# Fitting a helical minibinder to TraR

This site on the conjugal transfer protein TraR from Spirochaetia poses a mixed chemical problem. Leucines and a tyrosine offer nonpolar surface to bury, but an arginine and an aspartate lie among them, and covering a charge costs it some of its water.

Target sequence: MSPEEKEEFRHKAAEEIARLELTIASLENDTQPIAPNVSLGRLTRMDAIQNKSVAEANLNAARNRLQRIRERLDQLDSPDFQRCKICGSEVPAARILYLLDAQTCLDCATN

Starting binder, 76 residues: SEEALIEILRKLRKKLKKIVRLKRKGELTEEGKKLFFALVQFFENNAKAFKAVAAKNPEAKTLYSEIYEQIQQGLQ

Structure prediction before any mutation:
Amino acid sequence: MSPEEKEEFRHKAAEEIARLELTIASLENDTQPIAPNVSLGRLTRMDAIQNKSVAEANLNAARNRLQRIRERLDQLDSPDFQRCKICGSEVPAARILYLLDAQTCLDCATN
Amino acid sequence: SEEALIEILRKLRKKLKKIVRLKRKGELTEEGKKLFFALVQFFENNAKAFKAVAAKNPEAKTLYSEIYEQIQQGLQ
């Protein structure tokens, strides 16, 4: 990647990290324990439990993506940054700049 | 269902064809680029299911191949 493309990656990664940190903070607030509700009955409690499980899955996905983007940012100056980790093929810069956590070519990602 | 997956492939091909056409004209917006890569990620995340249908259904096989080529053209 050119120096300009590397700078674009740093900028896009920093923006996405900031966005993910806000999303994670919001999801952590939404996953707080649900107080027992003695007046609403079984269906309302089941809905609250189900919504918490979806929020926890979303929280885990956001944390995992944040970690992958940070790892990619740390690798940016590696000579192999633009190489597929499975087959060694070149990964297009546009794929890296827009997915941010991409480490594989299309062939390996769709295998 | 198999027919539901084929309909998804039809919609995906249509969206990607439009995006690639706009890119060739120099008219693809930043939002359009973001949509392109969202569609690429969606395709990759479901590739196993799409391949399974493509192995059984000739239309799905053609759609899969066309989608792949549209993604490659969009990546340049």

All structures and binding outcomes here come from computation rather than measurement.

At the start, binder helix 2 surrounds target Tyr98 with Glu30, Lys33, Lys34 and Phe37, pairs Glu44 with target Arg95, and meets target Thr110 through Phe43, Ala47 and Lys51. Binder helix 3 rests Tyr68, Ile71 and Gln72 against target Leu106. Each mutant is made from and compared with the baseline, the best design so far.

## 1. E44R

E44R, in helix 2, is predicted to impair binding severely. Binder Glu44 forms a salt bridge with target Arg95 and lies against target Leu106, Ala109 and Thr110. The mutant cannot be placed reliably, plausibly because an attractive charge pair becomes a repulsive one. The starting design remains the baseline.

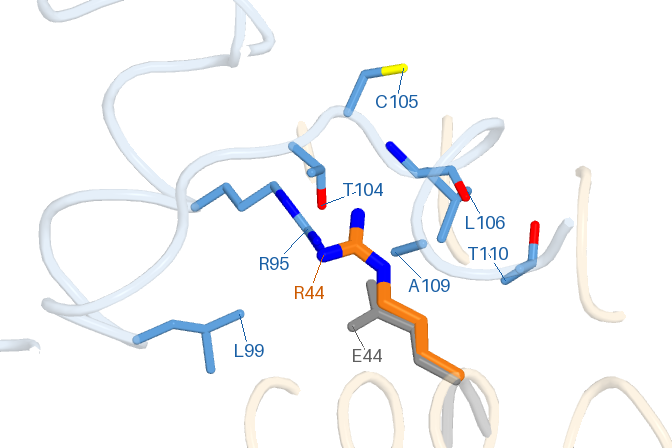
E44R laid onto the baseline pose, with the old side chain gray, the new one orange, and target residues including Arg95 and Leu106 blue. Only one of the repeated predictions is pictured each time, with dashes for its possible hydrogen bonds; the description keeps to bonds found in a majority of the models.

## 2. Y64W

With Y64W, in helix 3, predicted affinity is essentially unchanged. Binder Tyr64 only grazes target Thr110, whereas the larger indole rests against it. Binder Lys51 also moves its hydrogen bond from the backbone of target Thr110 to target Asn111. The added contact brings no clear benefit, and tyrosine stays.

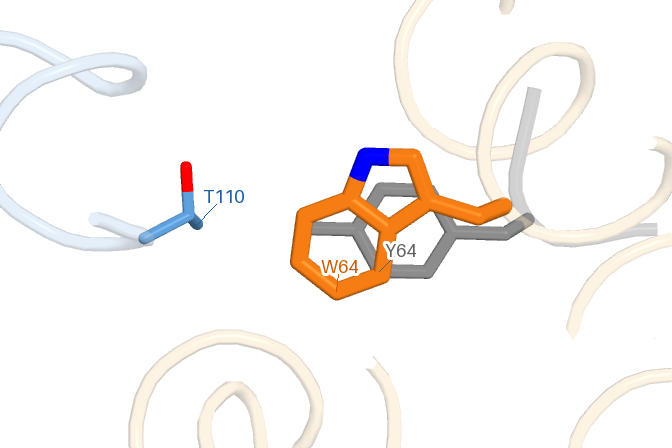
Y64W beside target Thr110.

## 3. L75F

The L75F mutant is a far poorer predicted binder. Binder Leu75, near the end of helix 3, only skims target Pro92 and Arg95, and with phenylalanine no dependable binding geometry emerges. The rigid ring may not fit, though the contacts do not establish a cause. The replacement is dropped.

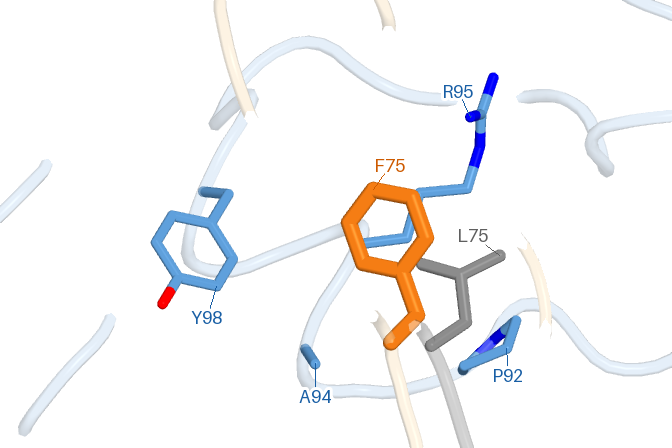
L75F with target Pro92, Ala94, Arg95 and Tyr98.

## 4. L75E

Predicted affinity rises sharply with L75E. Where leucine hardly reaches target Pro92 and Arg95, glutamate lies against both and forms a salt bridge with the arginine. Binder Gln72 loses contact with target Leu106, but the new charge pair appears to outweigh that loss. This mutant becomes the baseline.

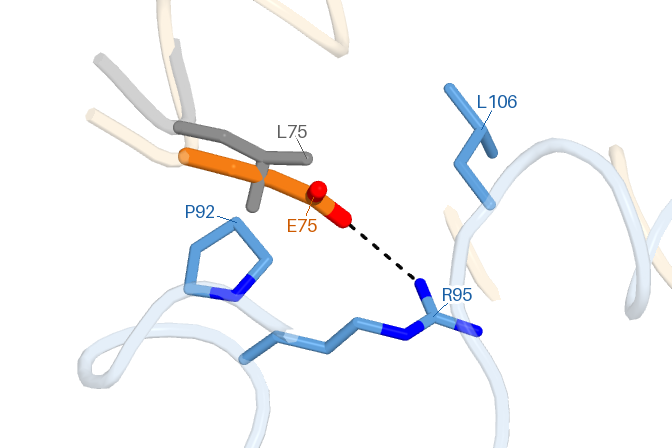
L75E with target Pro92, Arg95 and Leu106.

## 5. F37V

F37V, in helix 2, greatly decreases predicted affinity. Binder Phe37 spans target Ala94, Arg95, Tyr98 and Leu99, while valine reaches only Tyr98. Binder Glu30 also loses its hold on target Tyr98 and a salt bridge to target Lys12. Binder Phe36 and Val40 gain contact with target Tyr98 and Leu99, respectively, but apparently cannot replace the broad ring. Phe37 stays.

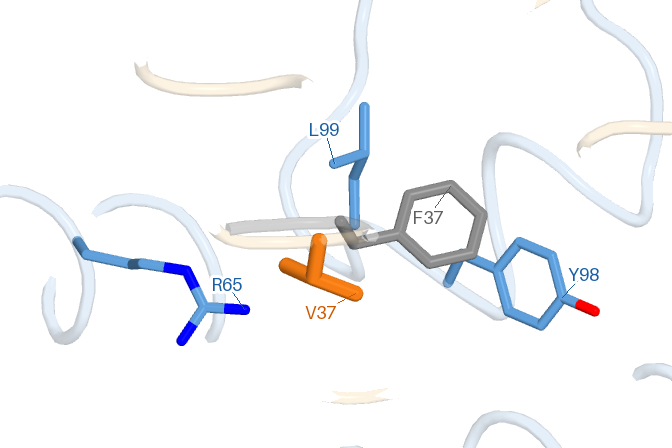
F37V, with the old binder laid onto the new pose, and target Arg65, Tyr98 and Leu99.

## 6. Y68M

Y68M, in helix 3, is predicted to improve binding. In the baseline, binder Tyr68 rests only on target Leu106. Methionine extends the contact to target Asp107 and Thr110, and binder Gln72 returns to target Leu106. A flexible, nonpolar chain may follow this surface more easily than a phenol does. The baseline now carries Y68M/L75E.

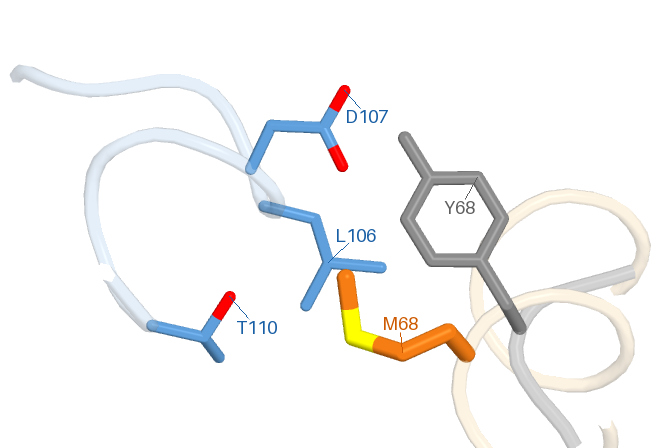
Y68M with target Leu106, Asp107 and Thr110.

## 7. M68E

Predicted affinity falls steeply with M68E. The methionine's packing against target Leu106, Asp107 and Thr110 gives way to a carboxylate near the negative Asp107, so repulsion probably compounds the lost burial. Binder Gln72 leaves target Leu106, and a new hydrogen bond from binder Lys51 to target Asn111 does not rescue the mutant. Met68 is retained.

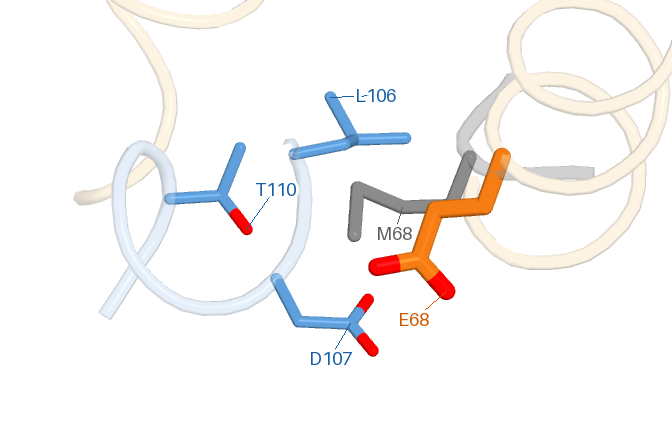
M68E with target Leu106, Asp107 and Thr110.

## 8. E44K

E44K gives a much poorer predicted binder. It removes the acid that pairs with target Arg95 and touches target Leu106 and Ala109, and the resulting complex is too uncertain to interpret. Lysine thus fares like arginine here, suggesting that positive charge is the shared problem. The baseline keeps Glu44.

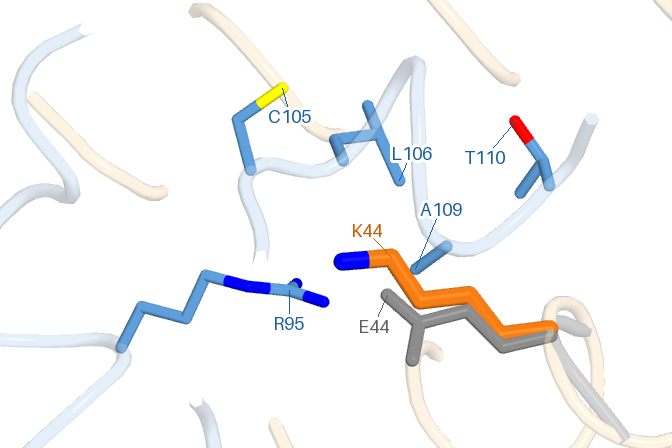
E44K laid onto the baseline pose, near target Arg95, Leu106 and Ala109.

## 9. M68F

M68F leaves predicted affinity about level. Phenylalanine still covers target Leu106 and Asp107 but misses Thr110, and binder Gln72 slips off target Leu106. Since the ring does about as well as methionine, nonpolar character may matter more here than flexibility or exact shape. Met68 stays.

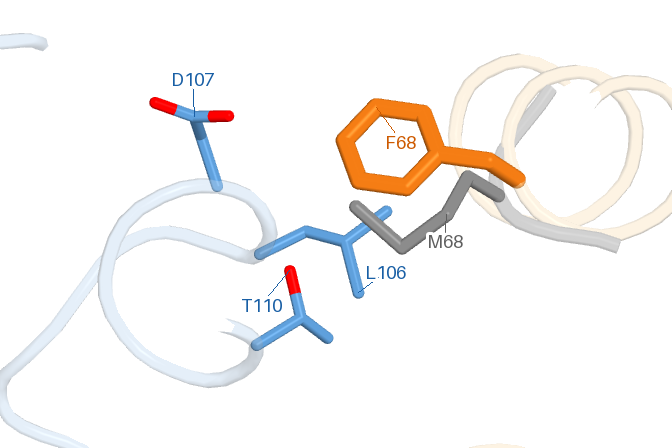
M68F with target Leu106, Asp107 and Thr110.

## 10. E75K

E75K is predicted to impair binding greatly. Binder Glu75 sits against target Pro92 and pairs with target Arg95, whereas the lysine mutant has no trustworthy placement. As at binder position 44, a cation facing the arginine is the likely cause. The mutant is set aside.

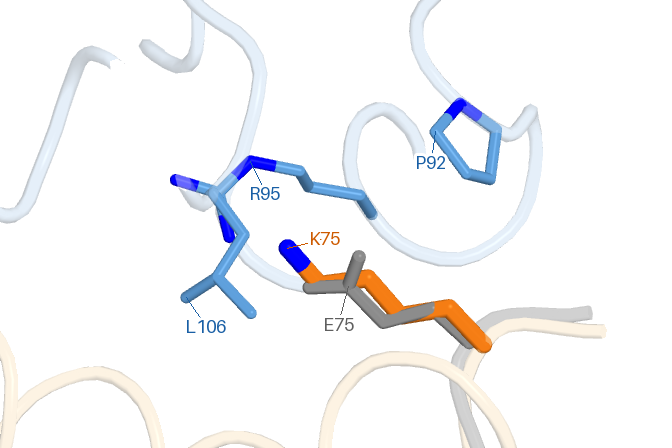
E75K laid onto the baseline pose, near target Pro92, Arg95 and Leu106.

## 11. I71M

The I71M mutant, altered in helix 3, is a comparable predicted binder. Methionine meets target Leu106 just as isoleucine does, although binder Met68 loses touch with target Asp107. Either nonpolar side chain seems adequate, and the baseline keeps Ile71.

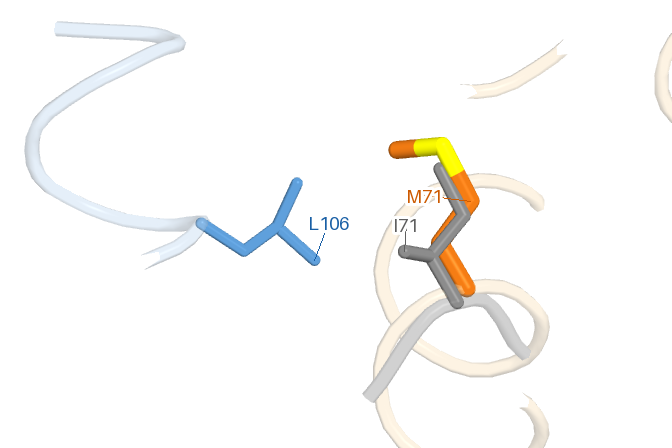
I71M beside target Leu106.

## 12. E30W

Predicted affinity decreases with E30W, in helix 2. Binder Glu30 both touches target Tyr98 and hydrogen bonds to it. Tryptophan lies against target Lys12 and Tyr98 without that bond, and binder Lys34 loses contact with the tyrosine. Added bulk seems a poor trade for these interactions, so Glu30 remains.

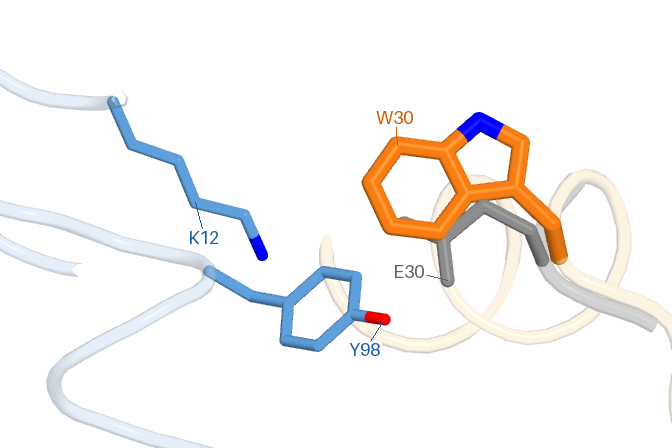
E30W with target Lys12 and Tyr98.

## 13. I71K

With I71K, predicted affinity falls sharply. Binder Ile71 offers a nonpolar partner to target Leu106, and the lysine mutant yields no credible arrangement of the two chains. The cost of stripping water from a charge beside that leucine is a possible explanation. The baseline stands.

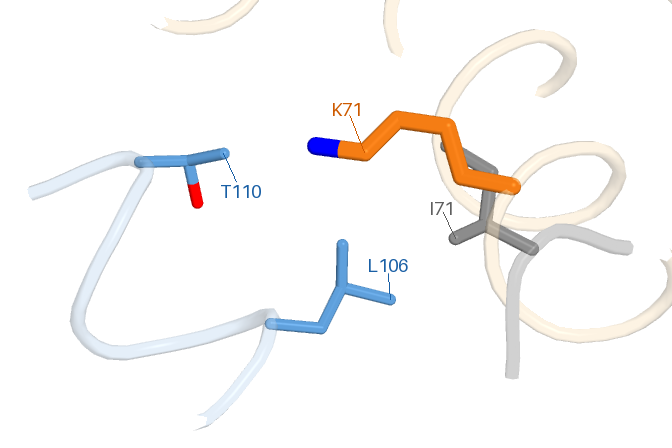
I71K with target Leu106 and Thr110.

## 14. E75V

The E75V mutant is a far poorer predicted binder. Valine keeps contact with target Pro92 but loses both the packing and the salt bridge with target Arg95, while binder Met68 leaves target Asp107. Touching the proline alone appears insufficient. Glu75 is kept.

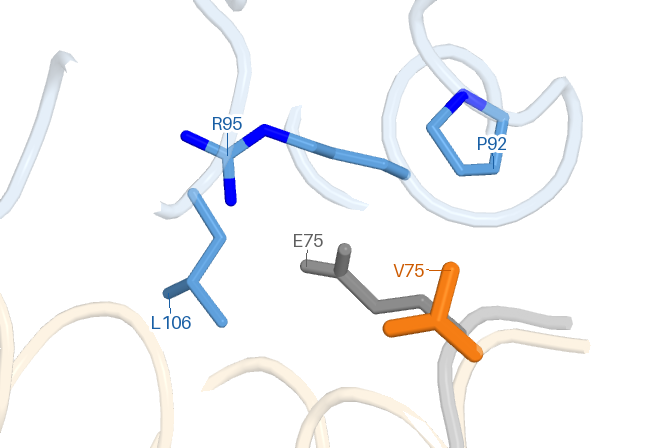
E75V with target Pro92, Arg95 and Leu106.

## 15. I71G

I71G makes little difference to predicted affinity. Glycine scarcely reaches target Leu106, against which isoleucine rests, and binder Gln41 gains a contact with target Leu99. That gain may compensate, or the isoleucine may contribute little. Either way, the I71K result probably reflects the added lysine more than the missing isoleucine. The baseline is unchanged.

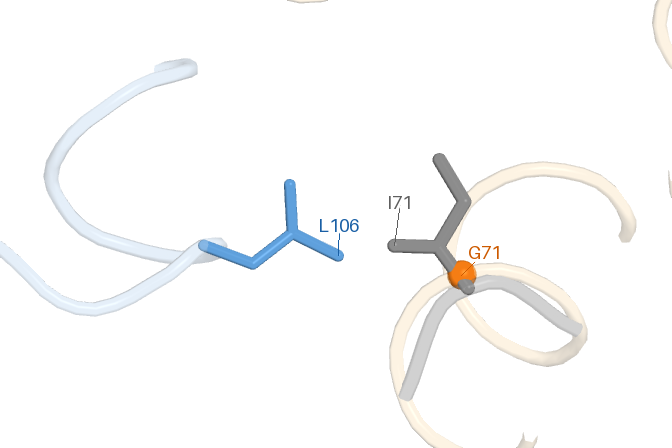
I71G beside target Leu106.

## 16. E44D

E44D is predicted to impair binding. Aspartate preserves the salt bridge with target Arg95 but, being a methylene shorter, misses target Leu106 and Ala109. Binder Met68 and Gln72 also lose contact with target Asp107 and Leu106, respectively. The penalty is milder than for charge reversal, suggesting that reach matters alongside charge. Glu44 stays.

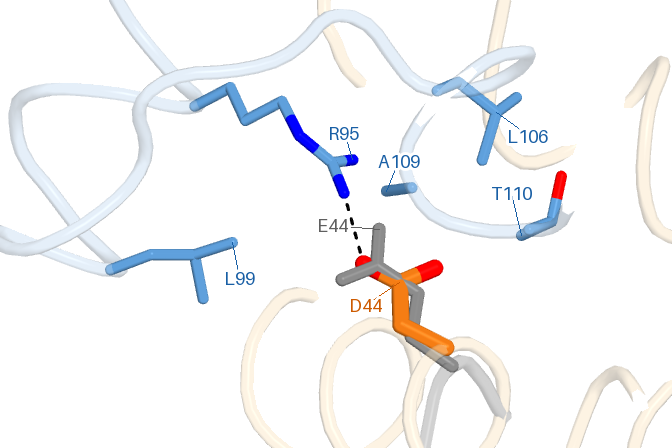
E44D with target Arg95, Leu99, Leu106, Ala109 and Thr110.

## 17. K51R

Predicted affinity holds roughly steady with K51R, in helix 2. Binder Lys51 donates a hydrogen bond to the backbone of target Thr110, whereas arginine only brushes target Thr110 and Asn111. The bond seems dispensable, perhaps because water can take its place. The replacement is not carried forward.

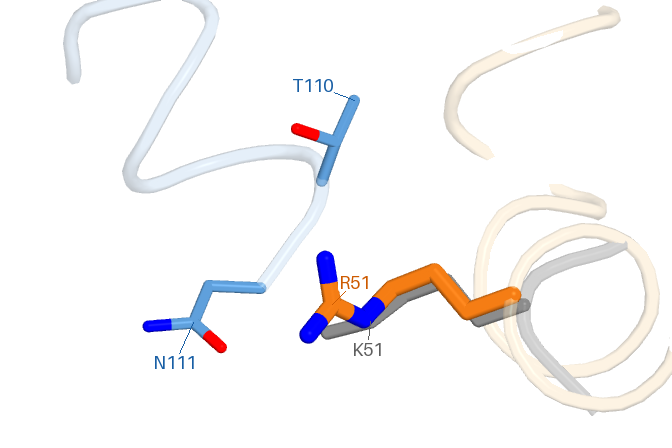
K51R with target Thr110 and Asn111.

## 18. E75Y

E75Y brings a large decrease in predicted affinity. Tyrosine still lies against target Pro92 and Arg95, but a hydrogen bond to the arginine replaces the salt bridge, and binder Met68 loses target Asp107. A neutral hydroxyl on a bulky ring appears to be no substitute for a carboxylate. The baseline retains Glu75.

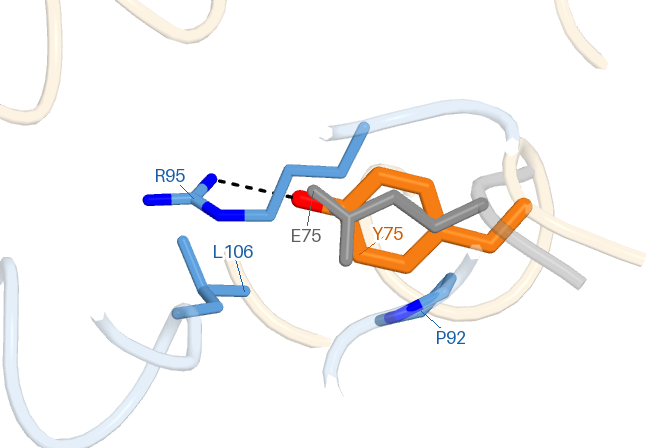
E75Y with target Pro92, Arg95 and Leu106.

## 19. E75D

The E75D mutant is a poorer predicted binder. Aspartate touches target Pro92 but no longer engages target Arg95, and binder Met68 again loses target Asp107. The shorter acid probably cannot span the gap, though some attraction at a distance could explain why it costs less than valine or tyrosine. Glutamate stays.

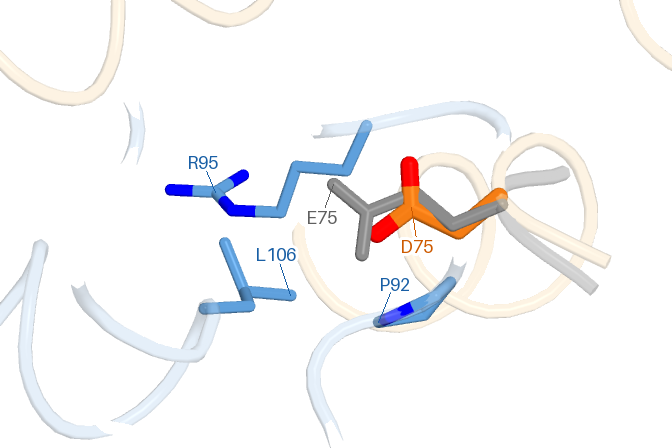
E75D with target Pro92, Arg95 and Leu106.

## What this site asks of a binder

The best design is Y68M/L75E, a far better predicted binder than the start, with a confidently modelled interface.

Final sequence: SEEALIEILRKLRKKLKKIVRLKRKGELTEEGKKLFFALVQFFENNAKAFKAVAAKNPEAKTLYSEIMEQIQQGEQ

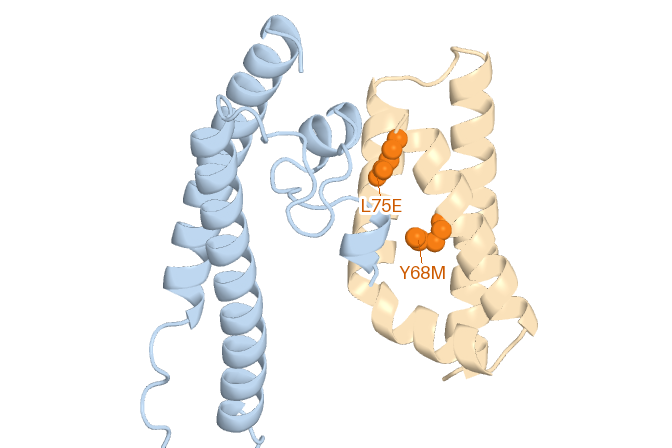
The final complex, with the target pale blue, the binder pale orange, and the side chains changed by Y68M/L75E as orange spheres.

The predictions favor glutamate at binder positions 44 and 75, so that helices 2 and 3 both pair with target Arg95. Length counts as well as charge, since aspartate gives up packing at 44 and the salt bridge at 75. Positive residues at either position are strongly disfavored, as are the neutral side chains tried at 75.

Around these charges, the predictions favor the broad ring of binder Phe37 over target Ala94, Arg95, Tyr98 and Leu99, and a nonpolar residue, methionine or phenylalanine, at binder position 68 against target Leu106. Shrinking the former to valine, or making the latter acidic beside target Asp107, carries a large predicted penalty. At binder position 30, a glutamate that hydrogen bonds to target Tyr98 is preferred to tryptophan.

Binder positions 51 and 64 appear to tolerate the conservative replacements tried. Position 71 accepts isoleucine, methionine or even glycine, but the predictions argue against putting lysine there, next to target Leu106.